# Substitutions in an antibody Fv against an Amycolatopsis arida chitin-binding protein

Target, possibly a single domain of the protein: MKTRMAGLWQAAQRDNRFTMNVYDQALHGADYYLVYITRQGFDPTRQSLRWSDFELVEEVGRTAPANNTRIDVDAGTRTGRHIVYTIWQASHMDQSYYLCSDVTFSGRR

Starting Fv: VH: EVQLVESGGGLVQPGGSLRLSCAASGYNISIRGIHWVRQAPGKGLEWIGGINPPLDATIFSPKFKGRFTISADTSKNTAYLQMNSLRAEDTAVYYCAREESPFRFAYWGQGTLVTVSS VL: DIQMTQSPSSLSASVGDRVTITCRASSSNDYSPLHWYQQKPGKAPKLLIYSTDSLESGVPSRFSGSRSGTDFTLTISSLQPEDFATYYCQQEDYDTEIFTFGQGTKVEIK

Predicted starting complex, target first:
């Protein structure tokens, strides 16, 4: 499997509308980014991650190579602990990057 | 414009196998889940299962697990339903549908008819 | 093989009537959204209402959805000729990951 994980971070406090920065040192570019957030009612302490845990909240199409790509994300009305899971499909090679963040949403948009 | 087109339906004998195709256009199937839903003549809608390429996951109704499998070929932008050990009660129109959050079907193909008969 | 229960199974109505269709969900979880579809003979289903009460783009405002406990309702405030069709509810159960359709309600011309 050619999957890479960025790793799990400590839960960060976030407002429900935020900007995520994707750092691309090698200037891969992207065919697309997909941003998933766990749905409300998700229990990060007791459940394995499954198809039904994730809702797609943002899709970014083809992006030219740049060291920093900013993605605006709206988590809607979510509150409490969630996982933000981002799939980045590189443009110049058949490589996917997977970014996983443990986040606590305030409910403020 | 997002479109889904099913193909591969036809007449098959009981015990036979058939593979249905769901050709997508207007988007890349790597970015969304695709599900199969069937409808026997004069009957309601029945969910079969789905594949979600971004999450590398497949889910099935327990009724069909083991007899049917779902796959995708992203290079052809096409999803597949492999049906084995077919029975007369599998006679139906088979639809593919694209999943949108939250867990709904906003885009459907026009369906392909499978008839299982001697 | 969980099915939601729709009522009635069929009804006859006249143009201009108010029509109400009920779906009892198999899950009481607030995080298992319920959706409504319209299907005409020989056609694929068409999404009308998602997440209980959100109107899909291009769907006329005479369609509305509501909820009371585990009972969900689709209302057509003034039935039009193009509304004679079969209607289905659909839910995804968070605990089992099973997508379920109701058995359908056929709305026929009186």

The site spans helical W51 and S52 of the target, strand residues including Y32, L34, Y36, E55, L56 and E59, and loop residues including R39, Q40, G41 and R50. VH faces W51 and the strands, while VL mainly meets the loops and S52.

Structures and binding effects are all computed, not measured, and may be mistaken. Numbering is sequential along each chain, with no antibody scheme applied. Each trial is compared with the parent, the best design up to that point.

## 1. VH T58L

VH T58, in CDR-H2, only grazes target W51. With T58L, the binder may well bind the target more avidly, as modelled. Leucine trades a hydroxyl for hydrocarbon but touches W51 just as lightly, so the contacts do not explain the gain. The substitution is carried forward.

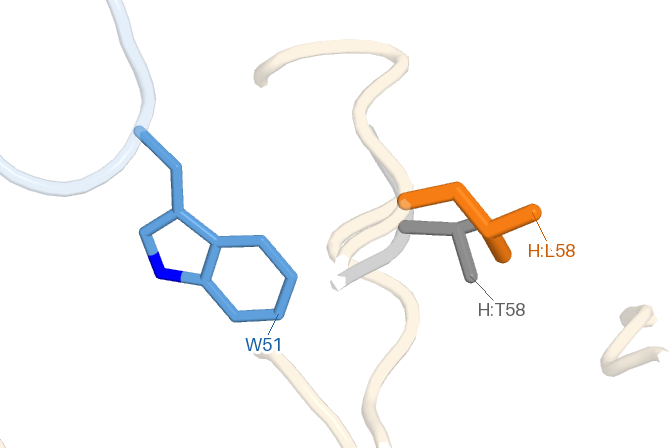
VH T58L beside target W51, with the old side chain gray, the new one orange and the target blue. In every panel, a dashed line is a polar contact in that particular model; the text goes by what most predictions agree on, which may be fewer bonds.

## 2. VH S101K / VL P33D

VH S101, in CDR-H3, brushes target E55 and L56, and VL P33, in CDR-L1, brushes target R39. For this binder, the pair greatly hinders predicted binding. No reliable bound structure emerges, although each new charge complements a nearby target charge. Lysine may be too long, or losing proline may loosen CDR-L1. The parent stays.

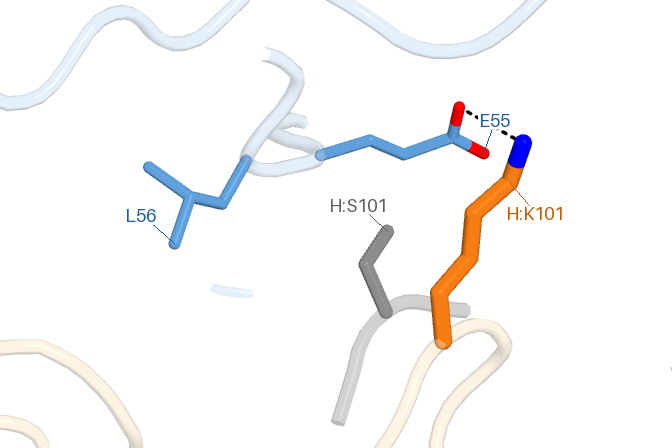
VH S101K with target E55 and L56.

## 3. VH I31L/G33V

In CDR-H1, VH I31 rests against target Y32 and L34, and VH G33 lies at the edge of target W51. My guess from the modelling is that the pair sharply weakens binding. The variant cannot be placed on the target with confidence. Valine may crowd a space suited to glycine, or leucine's different branching may fit poorly. Neither is kept.

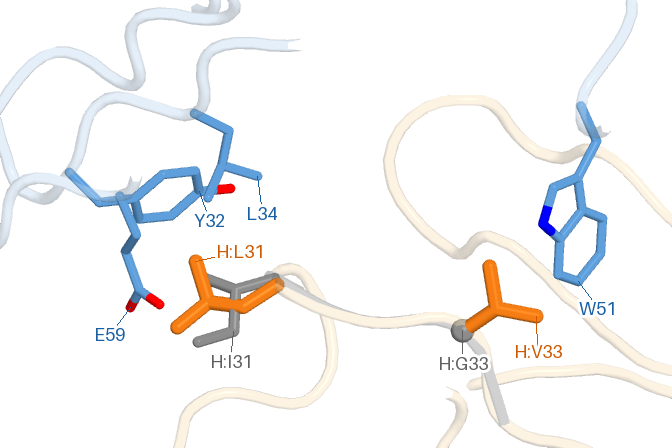
VH I31L/G33V, laid onto the parent's pose, with target Y32, L34, W51 and E59.

## 4. VH G50E

VH G50, at the base of CDR-H2, has only a glancing contact with target W51. With G50E, the binder is predicted to bind far less avidly. Its docking becomes uncertain, plausibly because glutamate brings bulk and a partly buried charge into the tight space around the indole. Glycine stays.

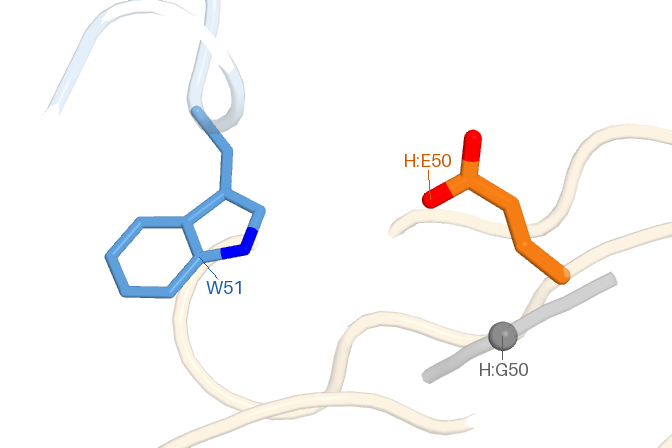
VH G50E next to target W51.

## 5. VH H35Y / VL Y94G

VH H35 lies against target W51. VL Y94, in CDR-L3, contacts target R39, S52 and D53, hydrogen-bonds to D53, and bonds through its own backbone to target R50. For this binder, the pair severely hinders computed binding. No dependable complex forms in the model. One substitution enlarges a neighbor of W51 and the other removes a well-connected ring, so either could be responsible. Both are dropped.

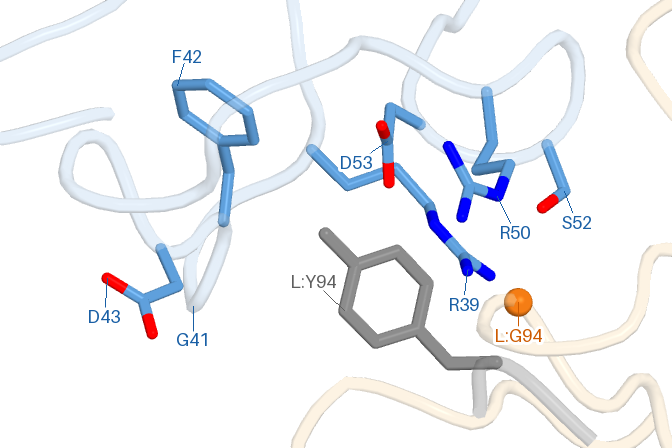
VL Y94G with target R39, G41, F42, D43, R50, S52 and D53.

## 6. VH I31T

VH I31 sits against target Y32 and L34. My guess, going by the prediction, is that I31T strengthens binding. Threonine keeps both contacts, and VL Y94 now also reaches target F42. A smaller, more polar side chain that retains isoleucine's beta branch may suit this patch better. T31 joins the parent.

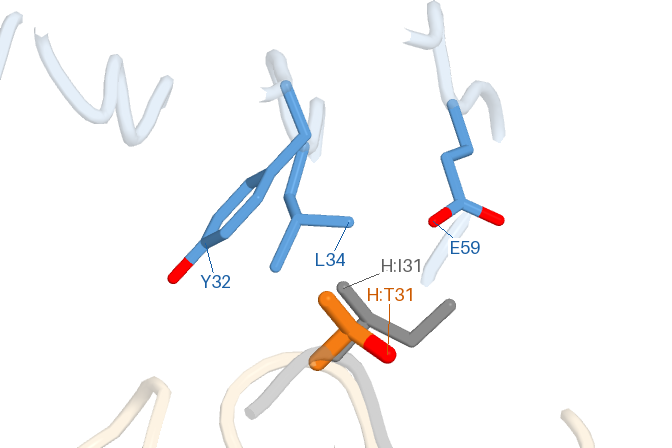
VH I31T with target Y32, L34 and E59.

## 7. VH I59V / VL Y94F

VH I59 leans on target W51. VL Y94 touches target R39, F42, S52 and D53, with hydrogen bonds to D53, the D43 backbone and, from its own backbone, R50. With this pair, the binder is expected to bind less avidly.

Valine still meets W51. Phenylalanine keeps R39, F42 and the R50 bond and adds target G41, but loses S52, D43 and D53. The missing hydroxyl is a likely cause, though the shorter valine may contribute. The parent is unchanged.

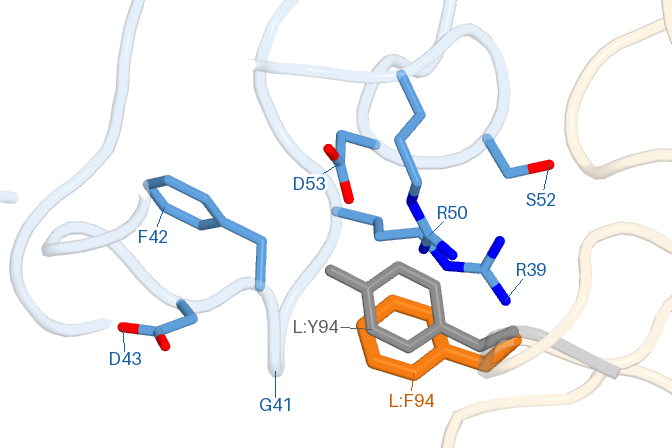
VL Y94F with target R39, G41, F42, D43, R50, S52 and D53.

## 8. VL Y94N

VL Y94, which spans target R39, F42, D43, R50, S52 and D53, now changes alone. For this binder, Y94N hinders predicted binding. Asparagine retains only the R39 contact and the backbone bond to R50. Taken with the phenylalanine variant, this suggests that the position benefits from a ring and a polar tip together. Tyrosine stays.

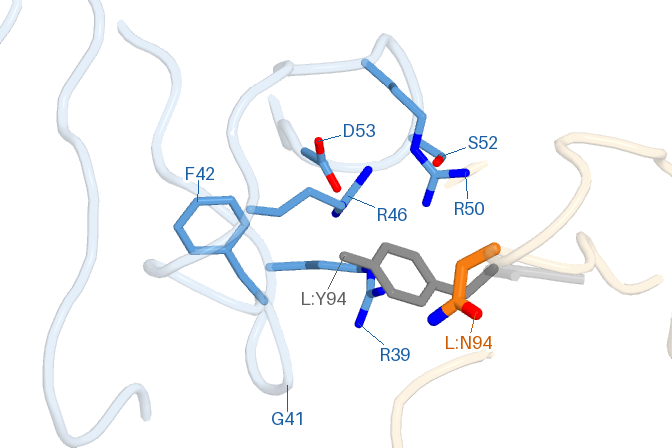
VL Y94N with target R39, G41, F42, R46, R50, S52 and D53.

## 9. VH S30A/F103H

VH S30 skims target Y32 and L34, while VH F103, in CDR-H3, presses against target R39, S52 and E55. My guess from the computed result is that the pair strengthens binding.

Alanine only skims Y32. Histidine gives up E55 but contacts target W51 and S52 and hydrogen-bonds to R39 and the S52 backbone. A ring able to form hydrogen bonds plausibly suits these polar surroundings, although its effect is not separated from that of S30A. Both are carried forward.

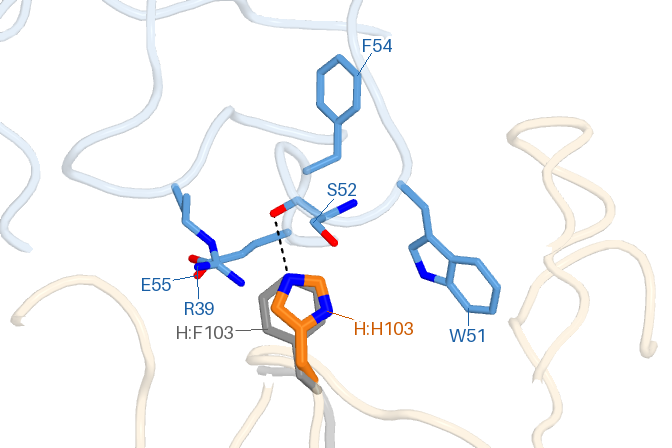
VH F103H with target R39, W51, S52, F54 and E55.

## 10. VH S101G

In this parent, VH S101 touches target E55 and hydrogen-bonds to the backbone of target L56. With S101G, the modelled binder may well bind much less avidly. Glycine makes no lasting target contact. Serine's short hydroxyl probably anchors CDR-H3 to the strand, a job that glycine cannot do and the earlier lysine would be ill shaped for. Serine stays.

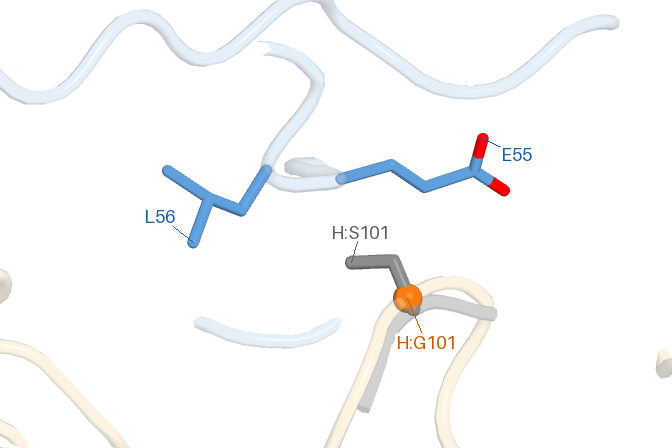
VH S101G with target E55 and L56.

## 11. VH P54A / VL E92Q

VH P54 rests on target L34 and Y36. VL E92 forms a salt bridge with target R39 and a hydrogen bond to target S52. For this binder, the pair helps predicted binding.

Alanine only brushes target L34, I87 and Y98, and glutamine simply lies against S52. Elsewhere, VH L55 exchanges target F54 for I87, and VH D56 gains a salt bridge with target K2. VH H103 leaves target W51, and VL Y31 loses its backbone bond to R39. Removing proline may let CDR-H2 settle better, but neither substitution can be credited alone. Both enter the parent.

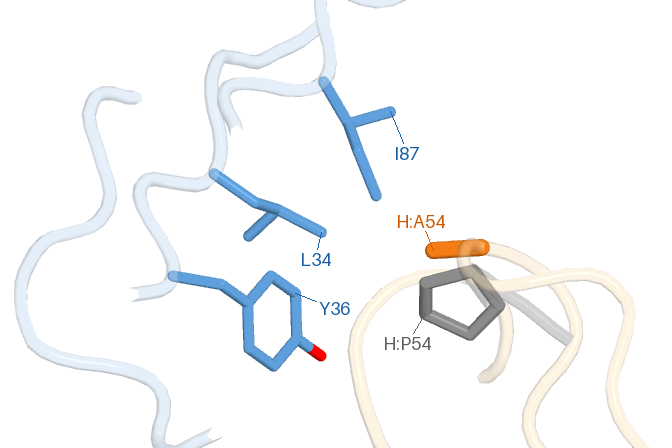
VH P54A with target L34, Y36 and I87.

## 12. VH S101G / VL D53S

VH S101 still meets target E55 and the L56 backbone, whereas VL D53, in CDR-L2, has no persistent target contact. My guess is that the pair weakens binding, as the model predicts.

Neither new residue holds the target. The VH D56 bridge to target K2, the VH E99 hydrogen bond to target W51 and the VL Q92 contact with target S52 also disappear. The decline is milder than with S101G alone, but the parent differs, so VL D53S cannot be said to compensate. Neither is kept.

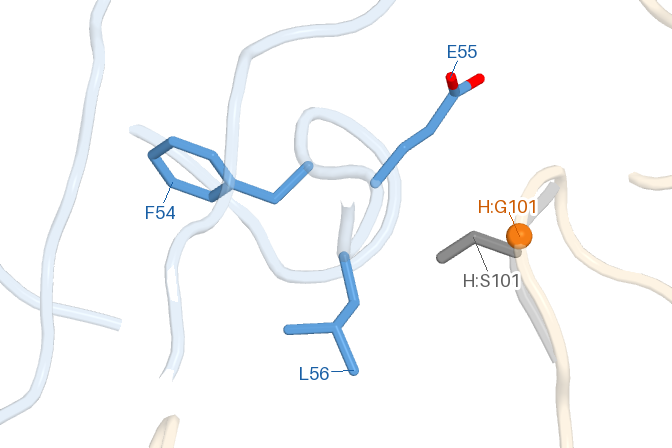
VH S101G with target F54, E55 and L56.

## 13. VH P53L/L58I

Neither VH P53 nor VH L58 steadily touches the target in this parent. With P53L/L58I, the binder is predicted to bind about as before. The new side chains also stay clear. VH L55 shifts from target I87 back to F54, and the VH D56 bridge to target K2 and VL Q92 contact with target S52 are lost, which suggests that these interactions are dispensable. The parent stays.

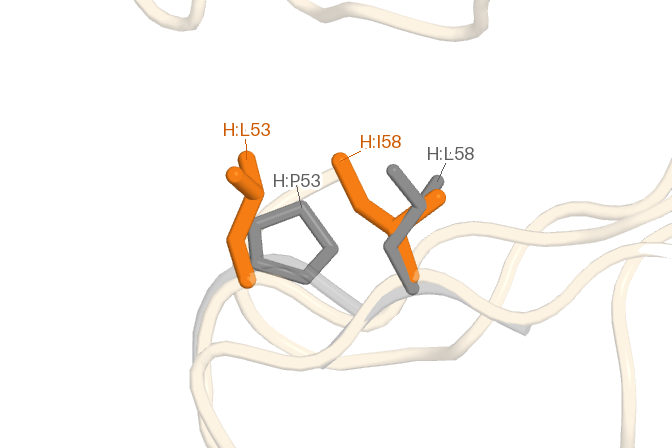
VH P53L/L58I, with no target residue near enough to draw.

## 14. VH H35F/A57W

VH H35 and VH A57 both lie against target W51. For this binder, the pair strongly hinders modelled binding. Both new rings touch W51, but VH N52 loses its contact and VH E99 its hydrogen bond with that residue. The VH D56 bridge to target K2 also goes. Extra aromatic bulk probably disrupts the fit around the indole, with the blame unresolved between the two. Both are dropped.

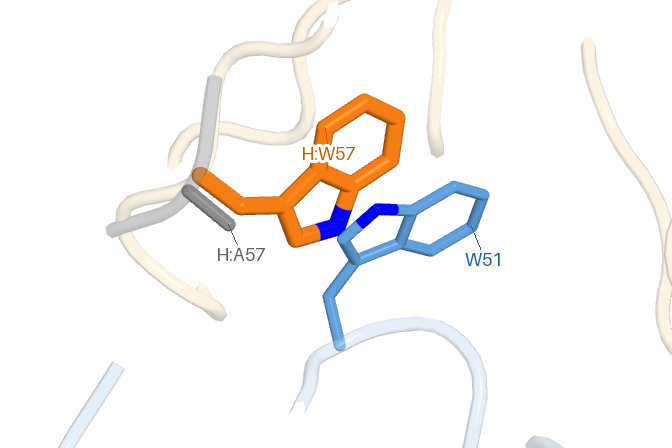
VH A57W against target W51.

## 15. VH G50V / VL Y31E

VH G50 is at the fringe of target W51, and VL Y31 covers target Q40 and G41. My guess from the prediction is that the pair weakens binding.

Valine now presses on W51, and glutamate forms a salt bridge with target R39, keeping G41 but losing Q40. VL Q92 and VL Y94 gain hydrogen bonds to target S52. However, the VH H35 contact and VH E99 bond with W51 vanish, as does the VH L55 contact with target I87. As with G50E, filling this space may displace W51, though losing the tyrosine could also matter. The parent stands.

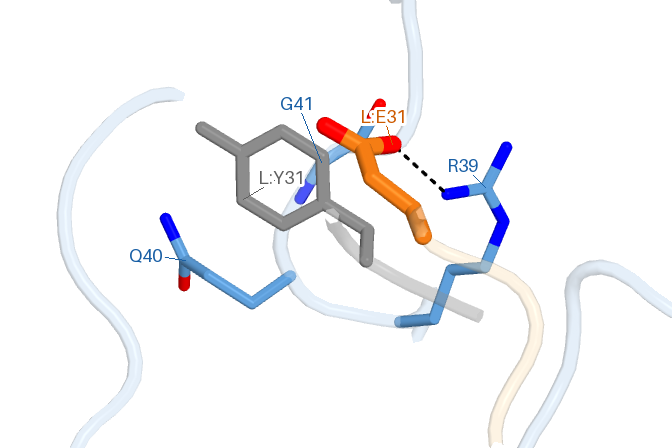
VL Y31E with target R39, Q40 and G41.

## The best design

The best design comes from trial 11 and carries VH S30A/I31T/P54A/T58L/F103H and VL E92Q. It is predicted to bind far better than the starting Fv, with a confidently modelled interface.

Final Fv: VH: EVQLVESGGGLVQPGGSLRLSCAASGYNIATRGIHWVRQAPGKGLEWIGGINPALDALIFSPKFKGRFTISADTSKNTAYLQMNSLRAEDTAVYYCAREESPHRFAYWGQGTLVTVSS VL: DIQMTQSPSSLSASVGDRVTITCRASSSNDYSPLHWYQQKPGKAPKLLIYSTDSLESGVPSRFSGSRSGTDFTLTISSLQPEDFATYYCQQQDYDTEIFTFGQGTKVEIK

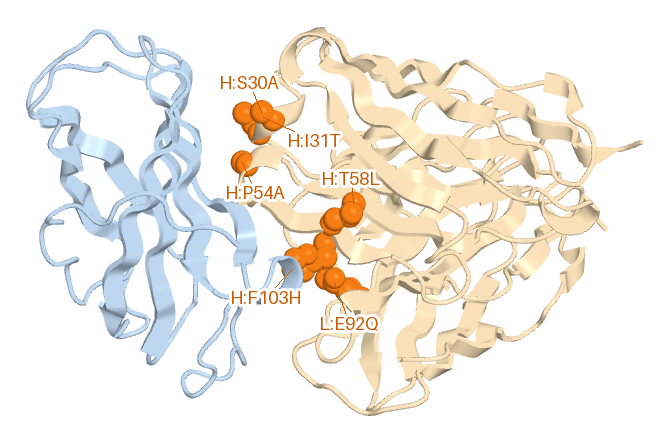
The final complex, with the target pale blue, the binder pale orange and side chains that differ from the start as orange spheres.

## What the target wants

The predictions favor a close but uncrowded fit around target W51, formed by VH H35, N52, L55, A57 and I59, with a hydrogen bond from VH E99. Every variant that enlarges VH G33, H35, G50 or A57 fares worse, although only G50E is tested alone.

Along the target strands, they favor a small hydroxyl at VH 101 to bond with the L56 backbone, and threonine over isoleucine at VH 31 against Y32 and L34. The best model also has VH R32 paired with target E59, and VH L55 against target Y36, Y85 and I87, though neither position is varied.

Around target R39, R50 and S52, they favor tyrosine at VL 94, even though its side-chain hydrogen bonds are absent from the final model. VH H103 and VL Q92, each introduced with another substitution, join VL E97 in presenting polar groups to S52.

Avoid crowding W51, stripping the side chain from VH S101 or shrinking VL Y94. Charge complementarity alone is a poor guide: one pair improves predicted binding while losing a salt bridge to target R39, and another worsens it while gaining one.